The target is the addiction module toxin RelE from Corynebacterium striatum.

Target sequence: MVFEITFRTLAERQWRIIRRHDPAAYSAMQGAIDALETDPFPTGYEKLQGREGYRIRVGRYHVGYTVDQGLLVIKIFTLGARGGVYKK

Starting minibinder sequence: RKVVEDPNETEEDKLKSDIVEELFEHNLDMDDELYEKLKEKQDELLKKYNQPPDDFELGWFSLSYKVLKELLEFVEEEIEKLKQ

Predicted starting complex, target first:
């Protein structure tokens, strides 16, 4: 099965900011997000406890996403640093 | 990549998203001194609102609106002090 990757507005904004300030992380995250298209539950994925969805870790960032197996859609709803605060 | 609006997104989620974006921009451009003050303030607010430090499943988006608002206000105040 191949899933369509979509981004919520917040995630798109975070994506552009990460590209500007951390291009190596941007590249790694792009690879990890693309891999979700064919494997939405890769090694190291975690189910979120406080809301619907999942997360994967890419370096110091998390990718928060939901999976709709009926529609074959993955929605990236946030990209953020672990702990909230980043060091340059 | 397609950008879509989530029909289940609450009004509070939208407000938090705006705050998270502003915090993210400030955090990426701040010096080490302001960064440490931000970390200390974040820890203080987590205690104030009984939010455990390891509940950051999604970084700042995991924090309550009230915490995020106060954190942003703190950062903006500190930045303003540096201009004076």
């Amino acid at each position: 099965m191949v899933f369509e990757i979509t981004f919520r507005t917040l995630a798109e904004r975070q994506w552009r900011i990460i590209r500007r300030h951390d291009p190596a992380a941007y590249s790694a995250m792009q690879g990890a997000i693309d891999a979700l298209e064919t494997d939405p539950f890769p090694t190291g994925y975690e189910k979120l406890q406080g809301r619907e969805g999942y997360r994967i870790r890419v370096g110091r960032y998390h990718v928060g996403y939901t999976v709709d197996q009926g529609l074959l859609v993955i929605k990236i709803f946030t990209l953020g640093a672990r702990g909230g605060v980043y060091k340059k | 990549r397609k950008v879509v609006e989530d029909p289940n997104e609450t009004e509070e989620d939208k407000l938090k998203s705006d705050i998270v974006e502003e915090l993210f921009e400030h955090n990426l451009d701040m010096d080490d001194e302001l960064y440490e003050k931000l970390k200390e303030k974040q820890d203080e607010l987590l205690k104030k609102y009984n939010q455990p430090p390891d509940d950051f499943e999604l970084g700042w988006f995991s924090l309550s609106y009230k915490v995020l608002k106060e954190l942003l206000e703190f950062v903006e105040e500190e930045i303003e002090k540096l201009k004076q």

Nothing here was measured: all structures and all effects on binding are a model's predictions.

The first design, D13→K/E25→N, leaves computed binding about the same. Binder position 13, in helix 1, has no steady target contact with either side chain. At position 25, asparagine still lies against target I17 but gives up the salt bridge to target R20, which suggests that this bridge is dispensable. The starting sequence remains the working design.

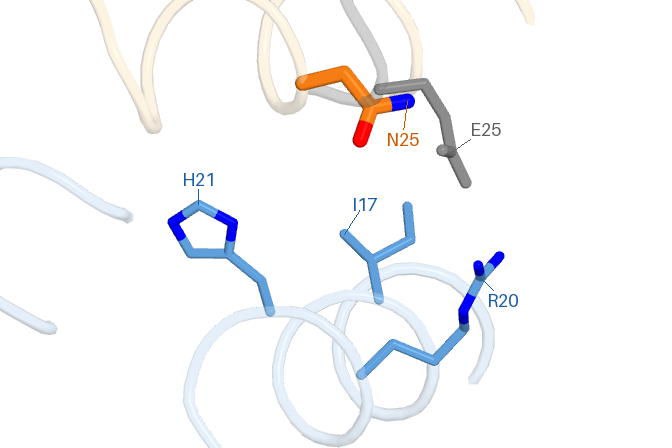
E25→N near target I17, R20 and H21, with the old side chain gray, the new one orange and target residues blue. Here and below, any dashes link polar atoms that lie close in one sampled model; a bond that most other predictions lack is treated as absent in the text.

E21→V/N27→A is predicted to diminish binding greatly. Before these helix 1 mutations, binder E21 forms a salt bridge with target R13, while binder N27 touches target V85 and Y86 and hydrogen-bonds to the latter's backbone. The model cannot place the variant reliably, so its contacts are unknown, and the pair is set aside.

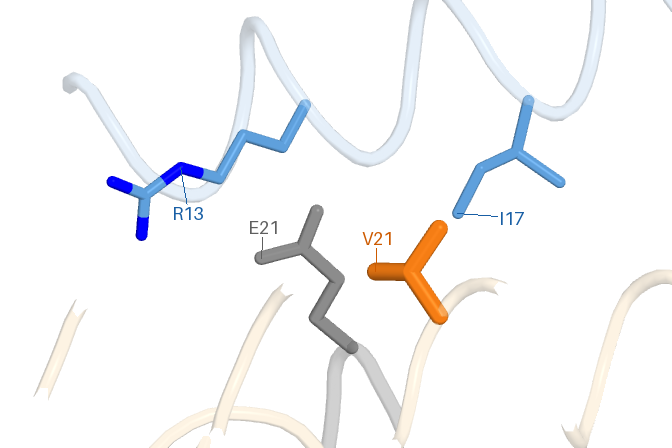
E21→V beside target R13 and I17.

With R1→I/L28→S, computed binding goes down. Binder R1 forms salt bridges with target D34 and E37, which isoleucine cannot do. Binder L28 rests against target I17, H21 and Y86, where a small polar serine would cover less surface. Either loss could matter, but the variant has no dependable pose to check. Neither mutation is kept.

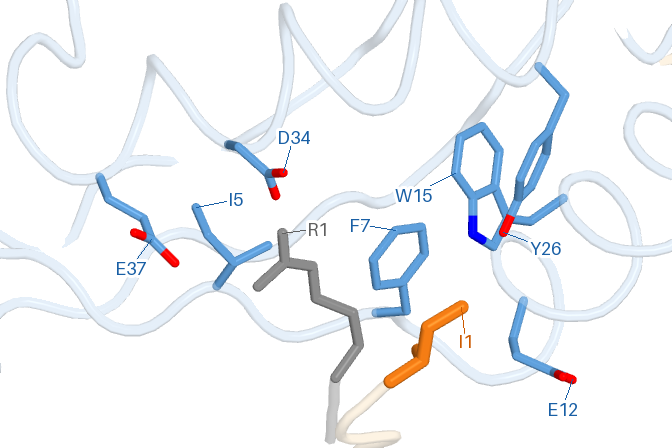
R1→I with nearby target residues, including I5, F7, D34 and E37.

E21→V alone is computed to be favorable and gives the new working design. Valine loses the salt bridge yet stays against target R13, so a nonpolar contact with the arginine's hydrocarbon stem may suit this spot better than a charge pair. Binder M30 also gains a backbone hydrogen bond to target V85. The result points to N27→A, alone or in combination, as the problem in the earlier pair.

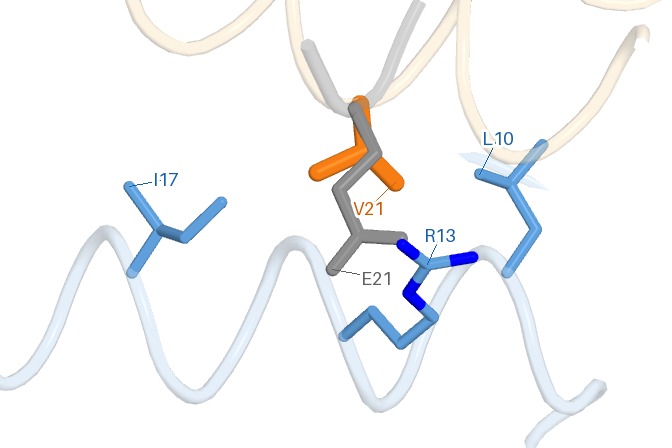
E21→V among target L10, R13 and I17.

D32→Q/D54→V is predicted to boost binding, and both mutations are carried forward. Their own contacts explain little: position 32 in helix 2 loses a faint touch on target G84, and loop residue V54 only grazes target Q49 and G50. Elsewhere, binder F24 gains target L79 and A81, and the backbone of binder N27 hydrogen-bonds to target R60, so the benefit may be indirect.

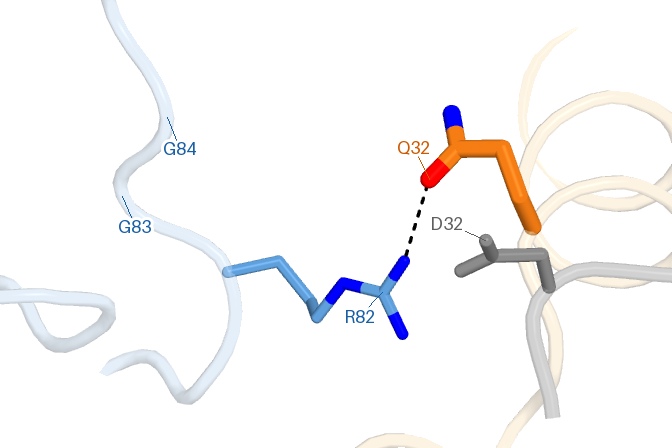
D32→Q near target R82, G83 and G84.

V54→Y/S62→E is computed to be unfavorable and is dropped. Of these two loop residues, the tyrosine finds no steady partner, while the glutamate forms a salt bridge with target R51. However, the contacts just gained by binder F24 and N27 disappear. A new charge pair need not help when the surrounding interface also changes.

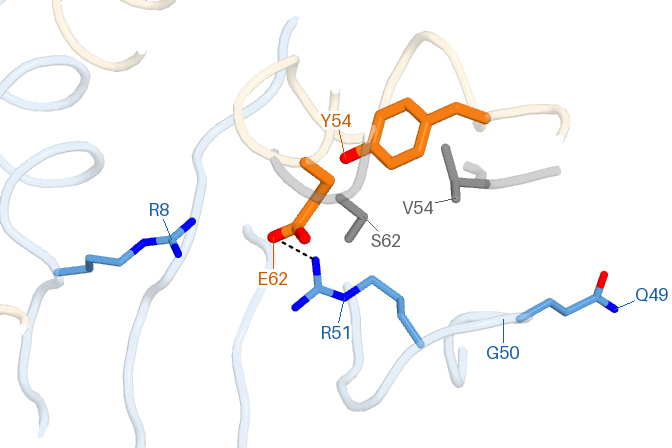
S62→E and V54→Y with target R8, Q49, G50 and R51.

For D55→T/E57→Y, computed binding goes down sharply, and the working design stands. In this binder loop, threonine preserves the hydrogen bond to the backbone of target Q49. Tyrosine reaches target H62 but lacks the glutamate's hydrogen bonds to the backbone of target A81 and R82. A carboxylate is well suited to backbone NH groups, so its loss is a plausible cause, though the two mutations are not separated.

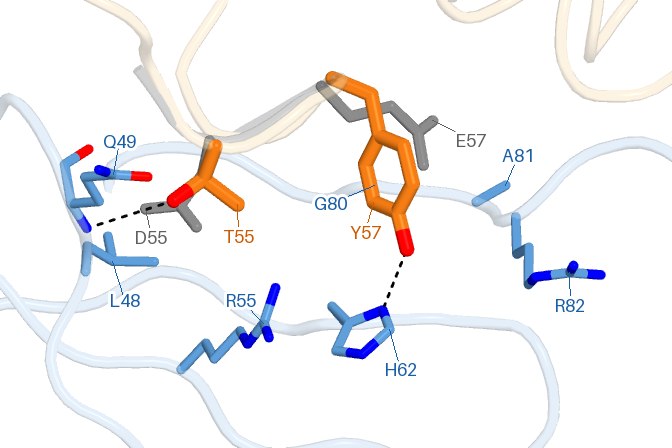
E57→Y and D55→T with target residues including L48, Q49, H62, A81 and R82.

D29→T/L58→K is predicted to diminish binding severely and is not kept. Binder D29 hydrogen-bonds to target H21, and loop residue L58 nestles among target L48, R55, H62, G64, T78 and L79. Lysine would bring a positive charge into a partly nonpolar pocket beside an arginine. That is a likely penalty, although no trustworthy pose emerges to confirm it.

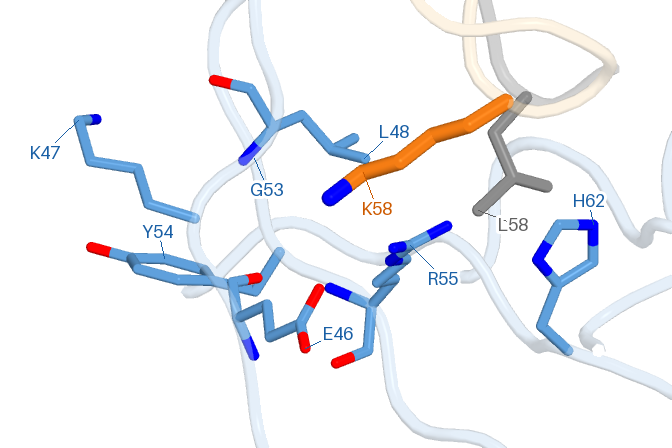
L58→K, laid onto the earlier design's pose, near target residues including L48, R55 and H62.

Computed binding goes up with V20→I/F61→P, which becomes the working design. In helix 1, isoleucine keeps the valine's contact with target L10 and offers more nonpolar surface. Binder position 61 trades target L10 for target T78, and proline may also stiffen the loop carrying binder E57 and L58. Either mutation, or both, could be responsible.

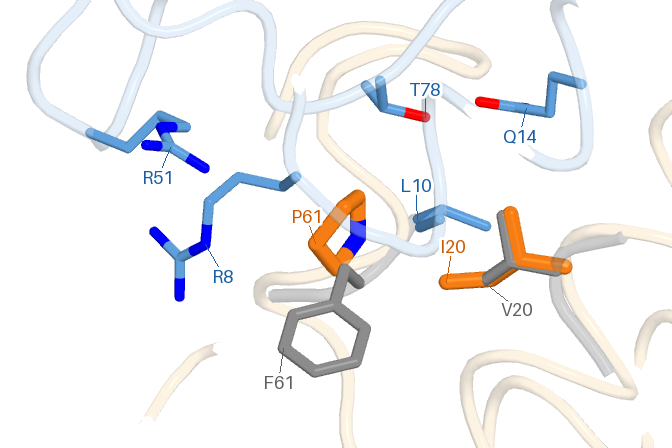
V20→I and F61→P with target R8, L10, Q14, R51 and T78.

P53→T/L58→Y is computed to be strongly unfavorable and is discarded. Binder P53 leans on target Q49, which threonine only brushes. Tyrosine at 58 hydrogen-bonds to target H62 but loses target L48 and G64, and binder D55 also parts from target L48. The ring may be too large for the leucine's pocket.

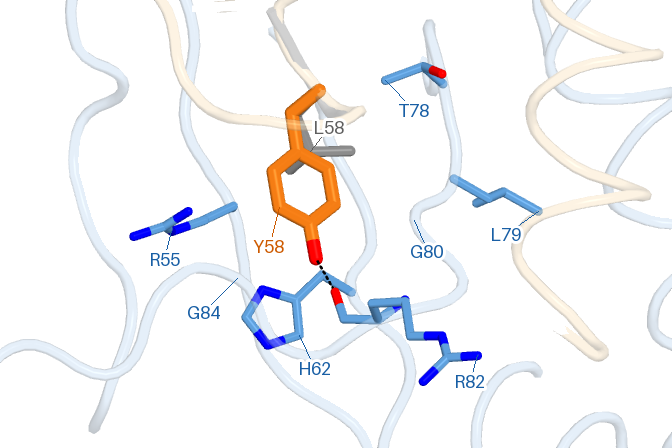
L58→Y with target residues including R55, H62, T78, L79 and G80.

D55→E/E57→N sends computed binding far down, so neither mutation stays. Binder D55 holds target L48 and Q49, whereas the longer glutamate makes no lasting contact. Binder E57 hydrogen-bonds to target H62 and the backbone of target A81 and R82, whereas the shorter, neutral asparagine merely skims target R51 and E52. Even modest substitutions seem able to upset this loop's fit.

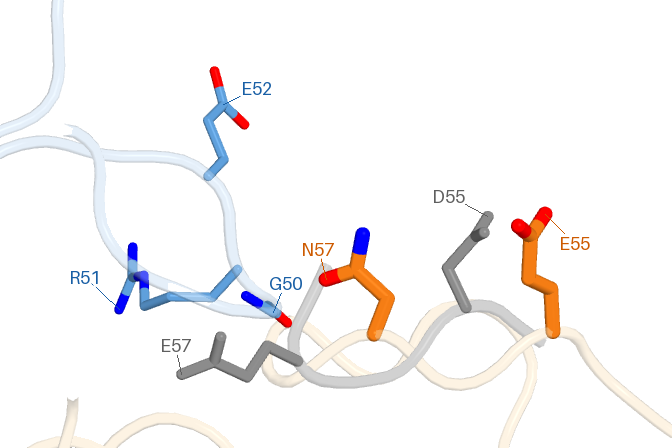
E57→N and D55→E near target G50, R51 and E52, with the old binder laid onto the new pose.

L38→A is predicted to diminish binding greatly and is left behind. Neither side chain at this helix 2 position has a steady target contact, so direct interactions do not explain the result. Leucine may support the binder's own fold. In keeping with that idea, helix 1 contacts rearrange: binder F24 loses target A81, and binder L28 loses target H21.

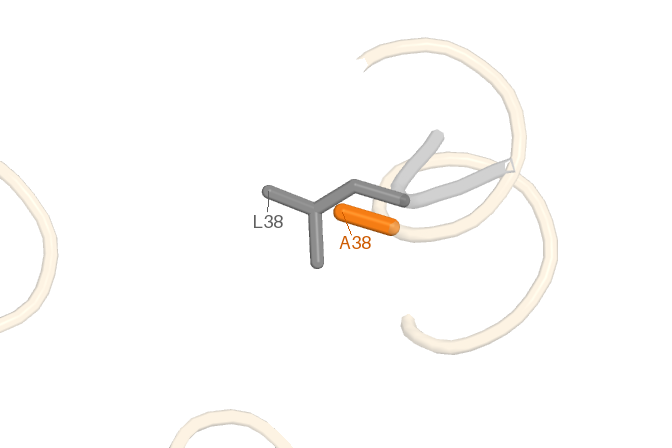
L38→A, with no target residue close enough to be drawn.

With D6→E/V21→D, computed binding goes down steeply, and the pair is rejected. Binder loop position 6 retains its salt bridge to target R8. Aspartate at 21 replaces the valine's nonpolar contact with a salt bridge to target R13. Since glutamate there also ranks below valine, V21→D is the likelier cause, though it is not tested alone.

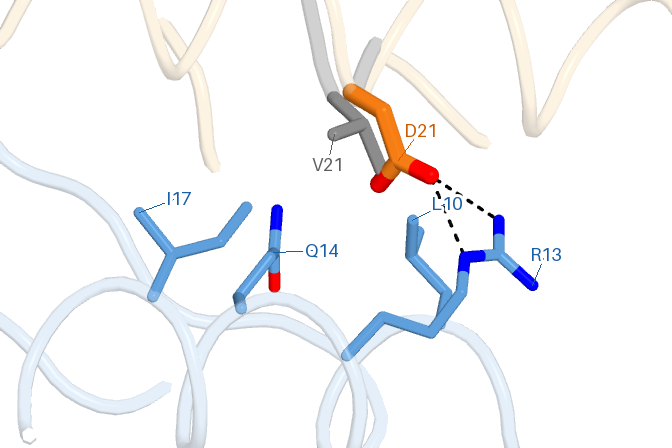
V21→D among target L10, R13, Q14 and I17.

D31→P makes essentially no difference to computed binding and is not adopted. This binder loop position sits at the edge of the interface, where aspartate only grazes target R82 and K88 and proline has equally little to do with target V85.

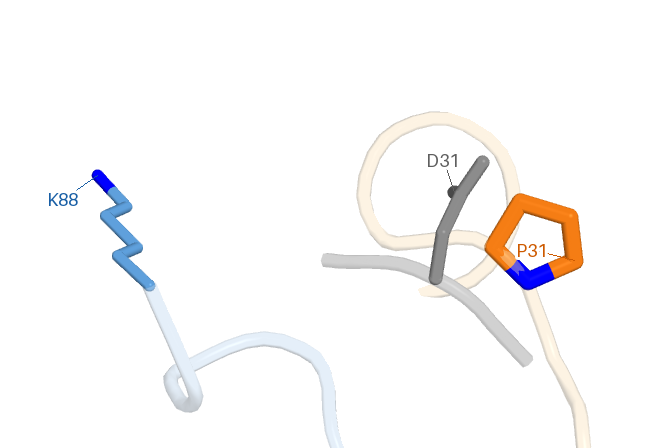
D31→P near target K88.

L58→Y by itself is computed to be highly unfavorable, so leucine stays. Tyrosine hydrogen-bonds to target R55 but no longer reaches target G64, T78 or L79, and binder D55 loses its hold on target L48 and Q49. This mutation thus does large damage without P53→T, probably because its bulk displaces the loop.

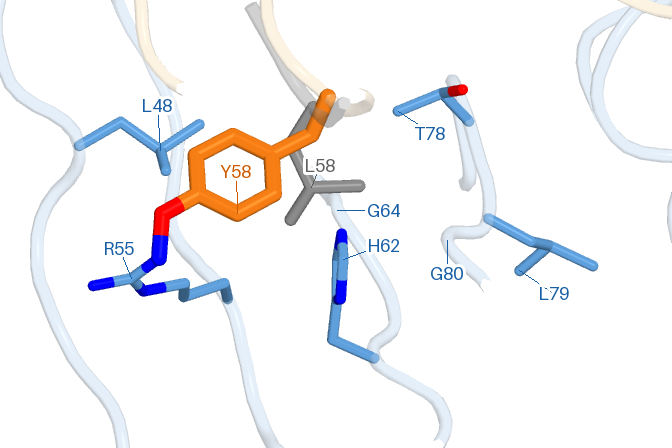
L58→Y among target L48, R55, H62, G64, T78, L79 and G80.

Q32→E is predicted to be roughly neutral, and the working design keeps glutamine. Binder Q32 now hydrogen-bonds to target R82, while glutamate has only glancing contact with target K87 and K88. That hydrogen bond appears to contribute little.

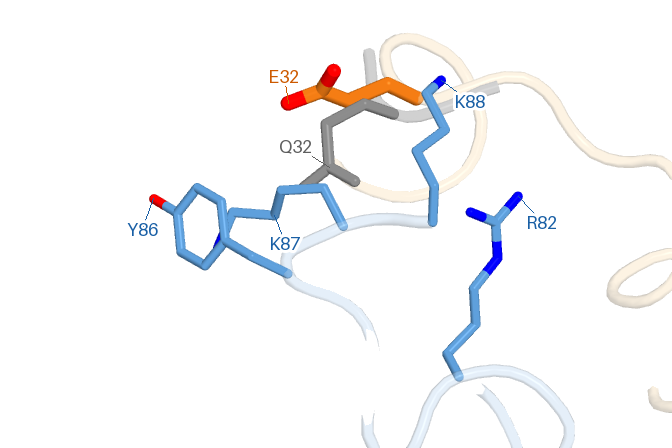
Q32→E near target R82, Y86, K87 and K88.

After D29→H, computed binding is about unchanged, and the mutation is not retained. At this end of helix 1, both side chains scarcely reach target H21, so there seems to be little to gain or lose.

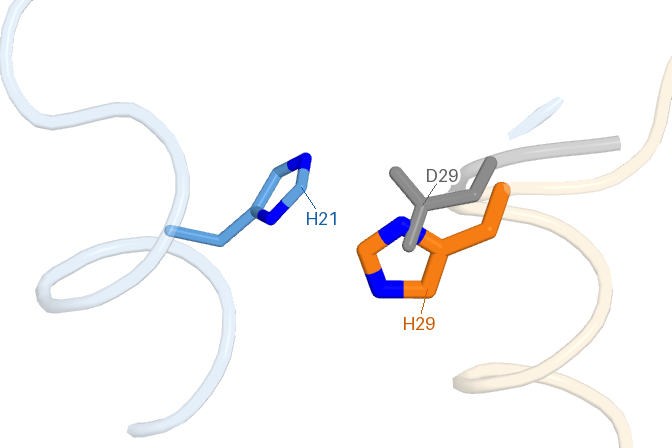
D29→H beside target H21.

The best design of the series carries V20→I/E21→V/D32→Q/D54→V/F61→P. It is predicted to bind far better than the starting sequence, and its interface is modelled with confidence.

Its sequence is: RKVVEDPNETEEDKLKSDIIVELFEHNLDMDQELYEKLKEKQDELLKKYNQPPVDFELGWPSLSYKVLKELLEFVEEEIEKLKQ

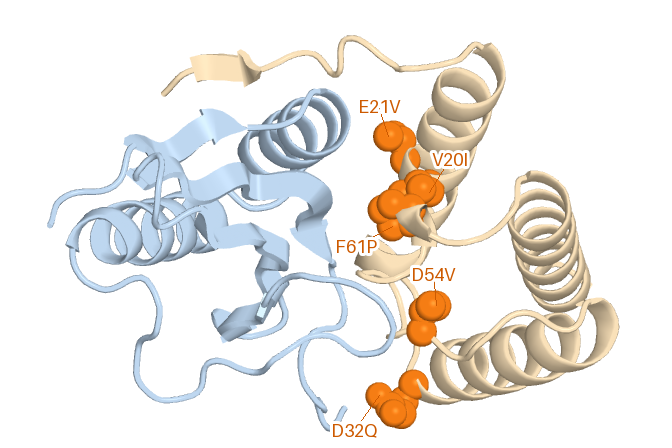
The whole final complex, with the target pale blue, the binder pale orange and side chains that differ from the start as orange spheres.

The predictions favor a binder that engages three parts of this target. Its first strand pairs with the backbone of target F7 through binder K2 and V4, flanked by salt bridges from binder R1 to target D34 and from binder D6 to target R8. Helix 1 presents a nonpolar face, with I20 on target L10, V21 on target R13, F24 among target Q14, I17 and I18, and L28 against target H21 and Y61. A binder loop then seats L58 in the pocket around target L48, H62 and T78, with binder D55 and E57 hydrogen-bonding to the target backbone on either side.

The predictions also favor keeping binder N27 and L38, and taking Q32 with V54 and I20 with P61 as pairs. Binder positions 13, 25, 29, 31 and 32 tolerate the substitutions tried. The changes to avoid are an acid at 21, tyrosine or probably lysine at 58, alanine at 38, and replacing D55 and E57 together. On this surface, an added salt bridge or hydrogen bond is not predicted to make up for disturbing a good nonpolar fit.